The target is a putative transcriptional regulator of the Crp/Fnr family from Cyanophyceae.

Target sequence: MADRKMLEPVRTIELFQKAPSPMTFYAGQIIFREGDLGDVMYGIIEGEVQMWVNGKVIETLYSGDVFGTGALIHSDFQRTSTAIAVTDTQLGFLDRQRFLYAVHQTPMFSLQIMKSYSDRFRRLKSQASLNN

Starting binder, a nanobody, with residues in both chains numbered sequentially from the first one shown: QVQLQESGGGLVQAGGSLRLSCAASGRTFSITIMGWYRQAPGKERELVATINSDGIIGYADSVRGRFTIARDNAKNTVYLQMNSLNPEDTAVYYCNAGSRLSPDEPPDHYWGQGTQVTVSS

The predicted pose of the binder on its target:
């Protein structure tokens, strides 16, 4: 029986995105702003992304991480943070239709997304306990 | 490129109604999410209502139950019916729309120039 690691969600995004090549954002470029309407979610193929709220860095995300999924889930379609490329960064992306298709074809994608967000939540809880 | 033209603003007494519209024109493969923002003097721009091409709707809590957003996909036009207006609704109202130039690219979002809504006591 072969043991296999759970595929990073960005690899599933690459399989199901329509674009023939990834998007590139150069260091310092804003990917989206807090308050914007969001049409796509992203996965980091290569690079670093900072998430900002109210002028403060809340998280740094790395290759393999996903972000921006909340705009596809919540009915207001809003971005709740600003995402900025820290380094030259390559992103895969899915719109809502392709996201749902990926979940339908590969239900494991839901677990990949949940794991990504669970890992981020664990990091934020650790940071919050140190500040107490 | 996509251009957004708002209309329907004006002066209205408290308790009154207005209907805003915003038409998207220009080159596009598809219009995705459309919505209304507003900005009162000295305040930040805030989201009011959104609607996507599938008819999924979101409202800000401050307008829920009083405002209704609707969309005509064939005309790429969004409407905002504003009822029971009060002076706190006074603002410049801006249309925003996502436009995708090809199915292979994520949409860009465009802004209208805004239309003034003034609600007097």
């Amino acid at each position: 029986m072969a043991d296999r690691k759970m595929l990073e969600p960005v690899r599933t995004i690459e399989l199901f995105q329509k674009a023939p090549s990834p998007m590139t954002f150069y260091a310092g470029q804003i990917i989206f702003r807090e308050g914007d309407l969001g049409d796509v979610m992203y996965g980091i193929i290569e690079g670093e992304v900072q998430m900002w709220v109210n002028g403060k860095v809340i998280e740094t995300l790395y290759s393999g991480d996903v972000f921006g999924t909340g705009a596809l889930i919540h009915s207001d379609f809003q971005r709740t943070s600003t995402a900025i490329a820290v380094t030259d960064t390559q992103l895969g992306f899915l719109d809502r239709q392709r996201f749902l298709y990926a979940v339908h074809q590969t239900p494991m994608f839901s677990l990949q997304i949940m794991k990504s967000y669970s890992d981020r939540f664990r990091r934020l809880k650790s940071q919050a306990s140190l500040n107490n | 490129q996509v251009q957004l033209q708002e209309s329907g603003g004006g002066l209205v007494q408290a308790g009154g109604s207005l209907r805003l519209s915003c038409a998207a024109s220009g080159r596009t493969f598809s219009i995705t999410i459309m919505g209304w923002y507003r900005q009162a003097p000295g305040k930040e721009r805030e989201l009011v209502a959104t609607i996507n091409s599938d008819g999924i709707i979101g409202y800000a809590d401050s307008v829920r139950g009083r405002f209704t957003i609707a969309r005509d996909n064939a005309k790429n036009t969004v409407y905002l019916q504003m009822n029971s207006l009060n002076p706190e609704d006074t603002a410049v109202y801006y249309c925003n729309a996502g436009s995708r130039l090809s199915p292979d690219e994520p949409p860009d979002h465009y802004w209208g120039q805004g239309t003034q809504v003034t609600v007097s006591s």

The structures described here, and the direction of every change in binding, come from computation and have not been confirmed by measurement.

The first candidate was made from the starting design, which served as the first parent, the best design so far. It carried two mutations in the binder's CDR3 loop, N96Y and H109S. In the parent, N96 made only a light contact with the target's L37. H109 did more, packing against L37 and D39 and hydrogen-bonding to D39. The N96Y/H109S variant is predicted to show far weaker binding than the parent, so the starting design remained the parent. The model could not place this candidate reliably, which leaves no new contacts to read. One likely factor is that serine is too small to replace the histidine ring against L37, though the two mutations were not separated.

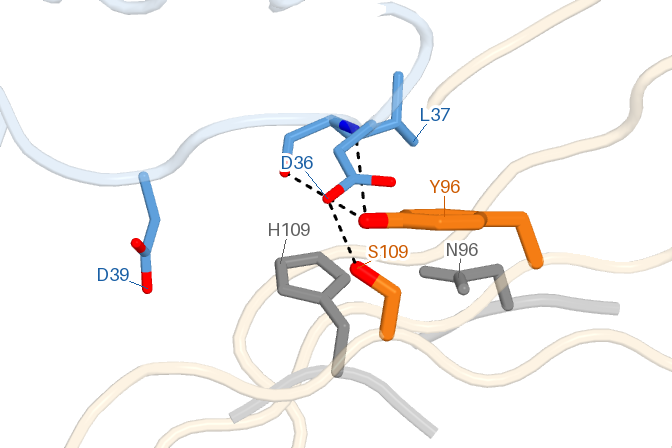
N96Y and H109S, with the old side chains in gray, the new ones in orange, and the target's D36, L37 and D39 in blue. The close-ups each come from a single predicted structure, whose polar contacts are dashed; only those that persist from model to model count as bonds in the text.

The second candidate combined I33D in CDR1 with N96Q and P106A in CDR3. In the parent, I33 packed against the target's L37, D39 and F77, while P106 sat against M23, V40 and F93. N96 again only grazed L37. The predicted interface of the I33D/N96Q/P106A variant against the target: likely much worse than that of the parent, which was kept. Once more no dependable placement emerged. I33D probably contributed, since it swaps an oily side chain for a negative charge close to the target's own D39, but P106A also removed bulk from a nonpolar contact.

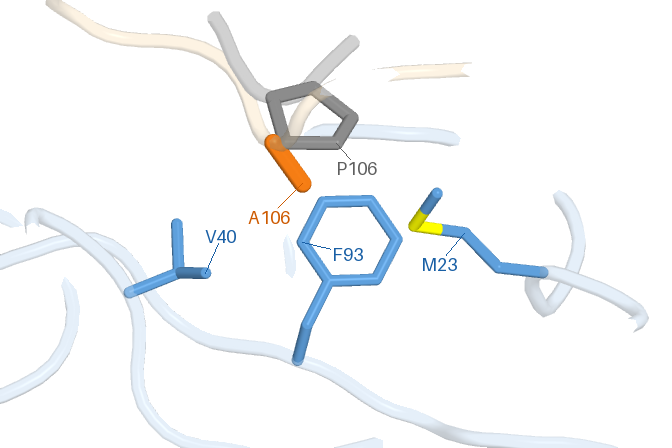
P106A, beside the target's M23, V40 and F93.

The third candidate carried M34V in CDR1, I57T in CDR2 and E105R in CDR3. None of the three original residues was a major contact: M34 had no steady one, I57 lightly touched the target's S75, and E105 lightly touched F93. If M34V, I57T and E105R are applied together to the binder, binding is predicted to go up, and this candidate became the new parent. V34 now brushed L37, T57 had no lasting contact, and R105 lightly touched M23 and F93. Elsewhere, the binder's Y37 and T50 stopped packing against L37. These contacts do not explain the gain, and no single mutation can be given the credit.

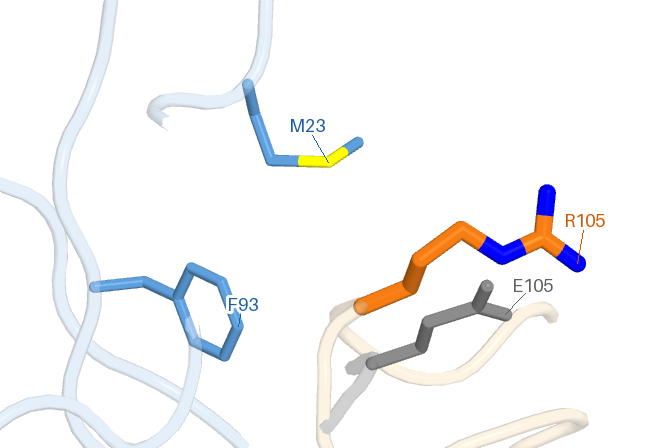
E105R, near the target's M23 and F93.

Two CDR2 mutations, N52W and I56Q, made up the next candidate. Both original residues packed against the target's F77, a ring exposed on a loop. Per the model, N52W with I56Q probably lowers predicted affinity for the target by a large margin, and the parent stayed as it was. The complex had no trustworthy pose, so what the new side chains would touch is unknown. A reasonable suspicion is that tryptophan was too large for the space the compact N52 had occupied, but the pair was tested only together.

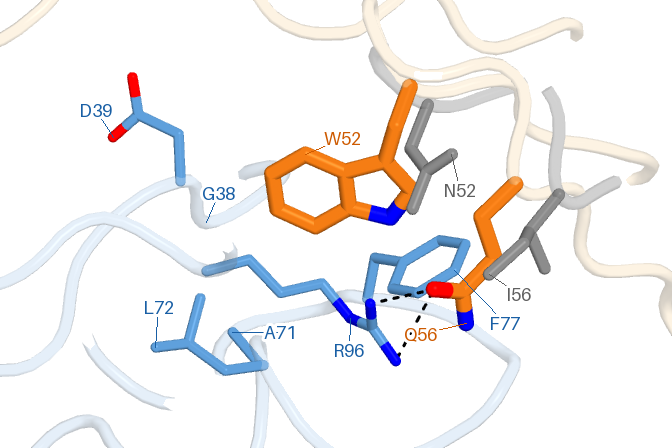
N52W and I56Q, around the target's G38, D39, A71, L72, F77 and R96.

The following candidate carried I33Y, D104K and H109Y. In the parent, I33 packed against the target's L37, D39 and F77. D104 lightly touched K18, A19, P20 and F93, and H109 packed on L37 while hydrogen-bonding to D39 and to the backbone of L37. The I33Y/D104K/H109Y variant of this binder is, by prediction, a much weaker binder than the parent, which was retained. No firm placement was found. Tyrosine is larger and more polar than isoleucine, so I33Y may have fitted poorly between L37 and F77, but the other two mutations could equally have done the damage.

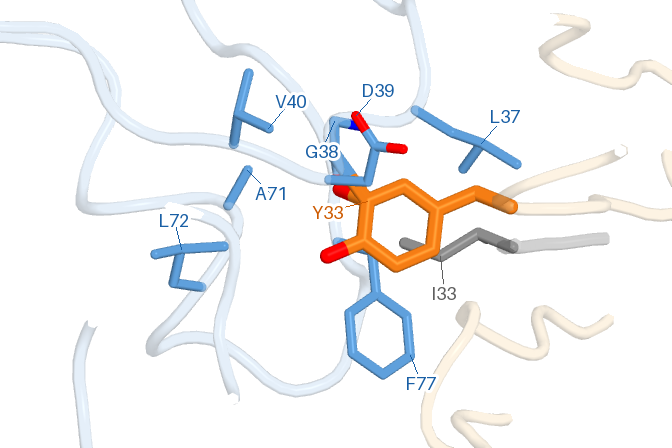
I33Y, with the target's L37, G38, D39, V40, A71, L72 and F77.

Next came S53T in CDR2 with D104Y and P107L in CDR3. S53 had no steady contact with the target, D104 made the same light contacts as before, and P107 packed against D39. The S53T/D104Y/P107L variant is expected to show stronger binding than the parent, and all three mutations were carried forward. Y104 now packed against A19, P20 and S21, and L107 against G38 and D39, while T53 still touched nothing steadily. The binder's R100 exchanged its salt bridge with D95 for one with D39, P106 reached F25, and H109 packed on D36. In return, I33 lost its packing on D39 and D54 lost a salt bridge with R96. The likely benefit was the broader surface offered by the larger side chains at 104 and 107.

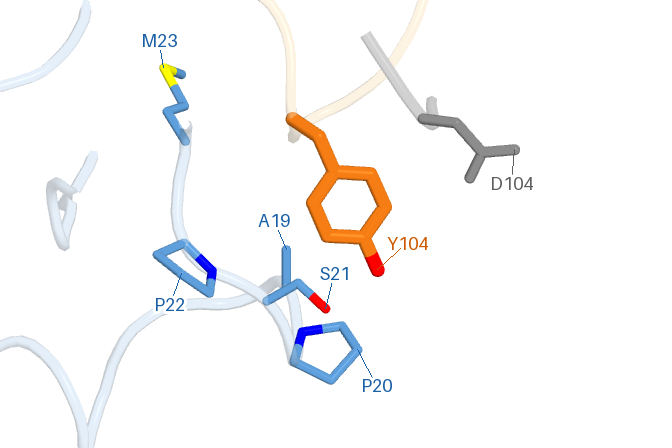
D104Y, with the old binder laid onto the new pose, beside the target's A19, P20, S21, P22 and M23.

The next candidate carried T57S and G58D in CDR2 and L107E in CDR3. T57 and G58 each lightly touched the target's S75, and L107 packed against G38 and D39. The predicted interface of the T57S/G58D/L107E variant against the target: likely far worse than that of the parent, which was kept. This happened despite some new contacts. D58 hydrogen-bonded to S75 and packed on S75 and D76, I33 regained D39, and T50 regained L37. S57 lost its light touch, and L47 let go of D76. Charge offers a likely reason, because E107 sat close to the target's D39, and like charges repel.

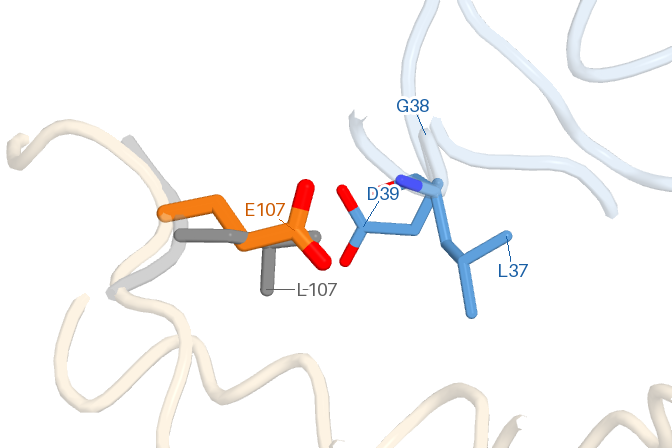
L107E, against the target's L37, G38 and D39.

I56Q was then tried again, this time with P103W in CDR3. I56 packed against the target's F77 and R96, and P103 against A19. If I56Q and P103W are applied to the binder, predicted binding will stay about flat, so the parent was not replaced. Q56 gave up F77 but hydrogen-bonded to R96 and packed on it. W103 spread over K18, V40, F93 and D95. Against that, Y104 lost P20 and L107 lost G38, so the new contacts were probably offset by those given up. I56Q evidently need not be ruinous, which casts more suspicion on N52W in the earlier pairing.

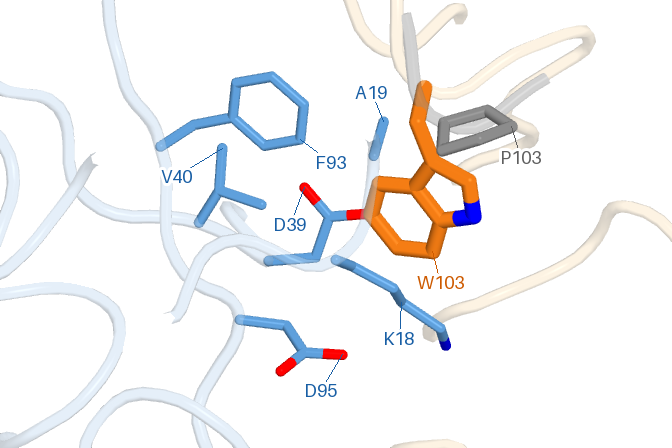
P103W, among the target's K18, A19, D39, V40, F93 and D95.

Y104K and L107I, both in CDR3, came next. Y104 packed against the target's A19, P20 and S21, and L107 against G38 and D39. Per the model, Y104K with L107I probably does not noticeably alter predicted affinity for the target, and the parent stood. K104 packed on A19 and F93 and hydrogen-bonded to S21, while I107 kept D39 but not G38. T50 also gained L37, and R100 gained V40. Lysine's long chain can both pack and hydrogen-bond, which may be why it stood in for tyrosine here. Isoleucine, for its part, keeps leucine's oily character.

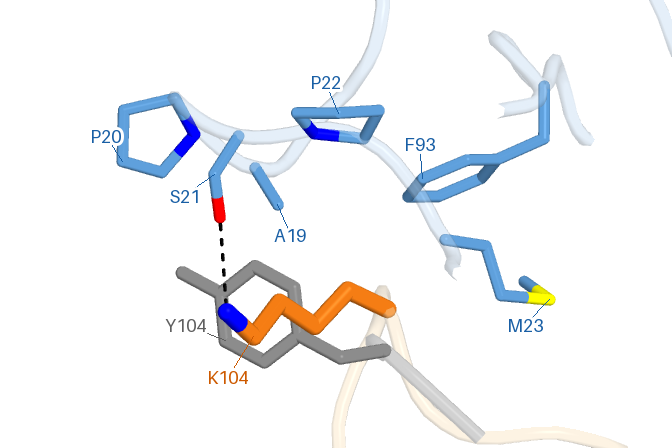
Y104K, with the target's A19, P20, S21, P22, M23 and F93.

Another candidate paired G58L in CDR2 with Y104Q in CDR3. G58 only brushed the target's S75, while Y104 packed against A19, P20 and S21. The G58L/Y104Q variant of this binder is predicted to be a much weaker binder than the parent, which was kept. L58 packed on S75 and D76, Q104 on A19 and F93, and P103 gained F93. The contact list therefore does not show an obvious collapse. One possible reason is that leucine placed an oily side chain against a polar serine and a charged aspartate, but Y104Q may share the blame.

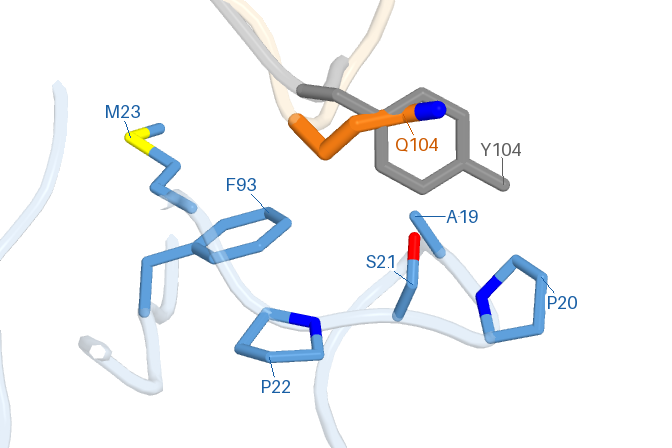
Y104Q, near the target's A19, P20, S21, P22, M23 and F93.

The next three mutations were T57I in CDR2 and R105E and L107P in CDR3. T57 lightly touched the target's S75, R105 lightly touched M23, and L107 packed against G38 and D39. The T57I/R105E/L107P variant is predicted to show far weaker binding than the parent, which remained in place. I57 and E105 kept the same light contacts as their predecessors, and T50 gained L37. P107, however, had only a faint touch on D39. The lost packing at 107 probably mattered, although the charge reversal at 105 cannot be excluded.

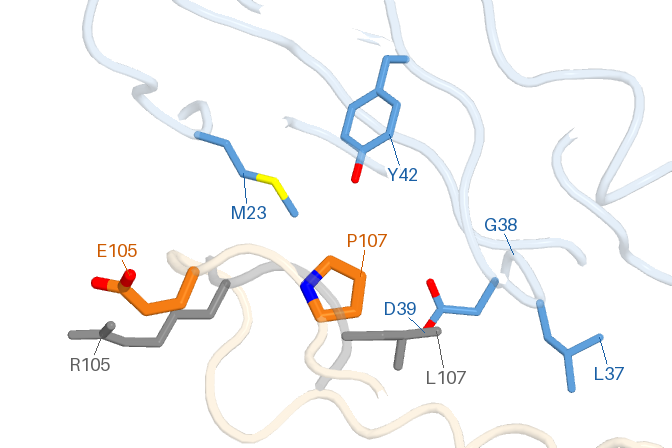
R105E and L107P, around the target's M23, L37, G38, D39 and Y42.

R105L was then combined with H109Q. R105 lightly touched the target's M23, while H109 packed on D36 and L37 and hydrogen-bonded to the backbone of L37. The predicted interface of the R105L/H109Q variant against the target: likely worse than that of the parent, which was not replaced. L105 touched M23 as lightly as the arginine had. Q109 preserved the hydrogen bond and the packing on D36 but lost L37, even as P103 gained F93. Glutamine has no ring to lay against leucine, a plausible cause, though R105L also removed a positive charge.

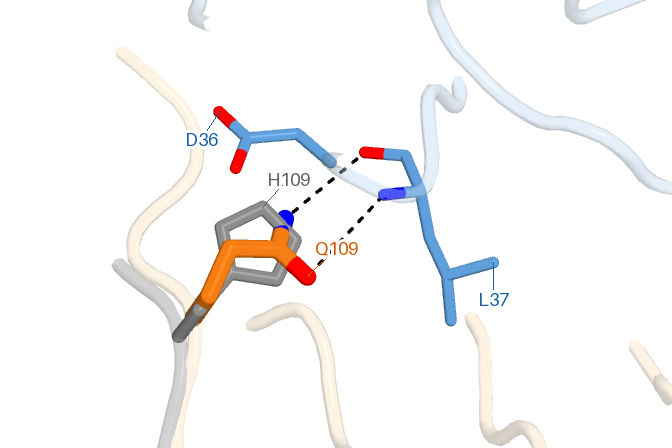
H109Q, beside the target's D36 and L37.

Y104D and L107P together returned two CDR3 positions to their starting residues. Y104 packed against the target's A19, P20 and S21, and L107 against G38 and D39. If Y104D and L107P are applied to the binder, binding is predicted to go down, so the parent was kept. D104 packed on A19 and F93, and P107 barely met D39. H109 also lost its hydrogen bond to the backbone of L37, while T50 gained L37 and R100 gained V40. The smaller side chains probably gave up useful packing. The result suggests that tyrosine and leucine, as a pair, contributed to the earlier predicted improvement.

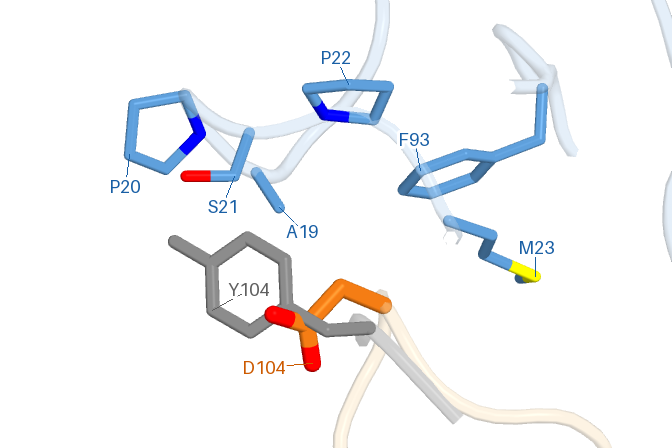
Y104D, with the target's A19, P20, S21, P22, M23 and F93.

Three neighboring positions changed in the next candidate: Y104I, R105Y and L107N. Y104 and L107 had the packing contacts just described, and R105 lightly touched M23. Per the model, Y104I, R105Y and L107N together probably lower predicted affinity for the target by a large margin, and the parent was retained. Y105 packed on M23, and N107 hydrogen-bonded to D39 while packing on it. I104, though, only grazed A19 and F93. Other losses followed: T32's hydrogen bond to D39, P106's packing on F25, and H109's packing on D36. The local gains at 105 and 107 apparently did not pay for that wider loosening.

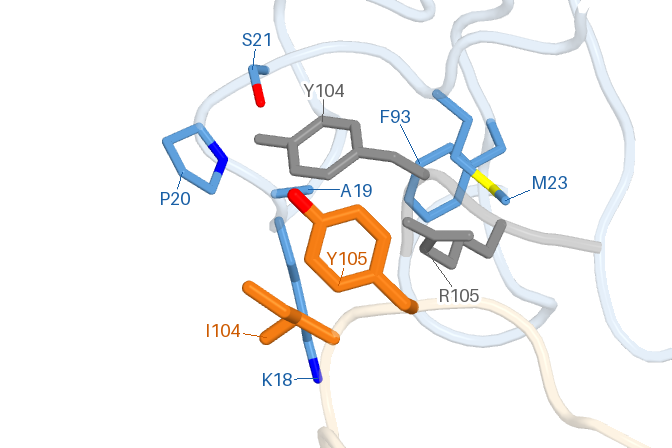
Y104I and R105Y, with the old binder laid onto the new pose, near the target's K18, A19, P20, S21, M23 and F93.

The next candidate carried N52L and I56S in CDR2 with L107E in CDR3. N52 packed against the target's F77, I56 against F77 and R96, and L107 against G38 and D39. The N52L/I56S/L107E variant of this binder is, by prediction, a far weaker binder than the parent, which stayed unchanged. The model gave no reliable pose, so there are no new contacts to interpret. L107E again brought a negative charge toward D39, a likely handicap, while the two CDR2 mutations altered the contact with F77 at the same time.

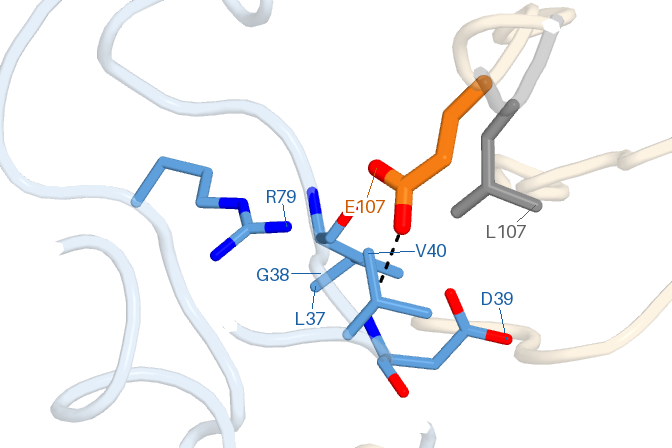
L107E, with the target's L37, G38, D39, V40 and R79.

G98A and S99A changed two adjacent CDR3 residues, neither of which had a steady contact with the target. The G98A/S99A variant is expected to show stronger binding than the parent, and both mutations were carried forward. A98 now lightly touched L37, while A99 still touched nothing steadily. I33, itself unchanged, gained packing on G38 and D39. The small nonpolar side chain added at 98 may have helped beside L37, but the two alanines were not tested apart.

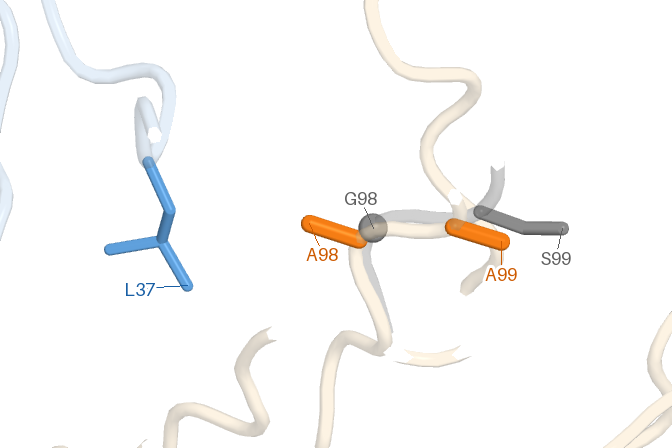
G98A and S99A, near the target's L37.

That candidate was the best of the series, and it is predicted to bind far better than the starting design. It differs from the start by M34V, S53T, I57T, G98A, S99A, D104Y, E105R and P107L.

Final binder sequence: QVQLQESGGGLVQAGGSLRLSCAASGRTFSITIVGWYRQAPGKERELVATINTDGITGYADSVRGRFTIARDNAKNTVYLQMNSLNPEDTAVYYCNAAARLSPYRPLDHYWGQGTQVTVSS

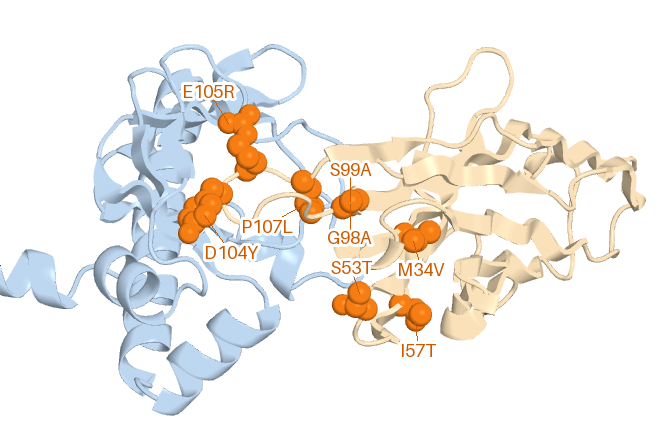
The whole final complex, with the target in pale blue, the binder in pale orange, and the side chains that differ from the start shown as orange spheres.

Taken together, the predictions favor a binder that presents oily and aromatic side chains to the target's exposed nonpolar residues while respecting its acidic ones. At 33, isoleucine fits among L37, G38, D39 and F77; aspartate and tyrosine both appeared in candidates predicted to be much weaker. At 109, histidine serves L37 and D36, and candidates with serine, tyrosine or glutamine were all predicted to fall behind. At 107, leucine or isoleucine looks suitable beside D39, whereas glutamate is best avoided, and replacing leucine with proline or asparagine occurred only in candidates predicted to bind less well. At 104, tyrosine packs well on A19, P20 and S21, with lysine a possible substitute.

In CDR2, N52 and I56 both meet F77. Keeping asparagine at 52 seems prudent, while 56 may accept glutamine. Glycine at 58 also looks safer than aspartate or leucine. R100 forms a salt bridge with D39 in the final model, so a positive charge there makes sense, although it was never varied. Arginine at 105 and alanines at 98 and 99 came with predicted improvements, but their individual effects remain unresolved. All these mutations were tested in groups, so each preference is a lead for single-mutation tests and, ultimately, measurement.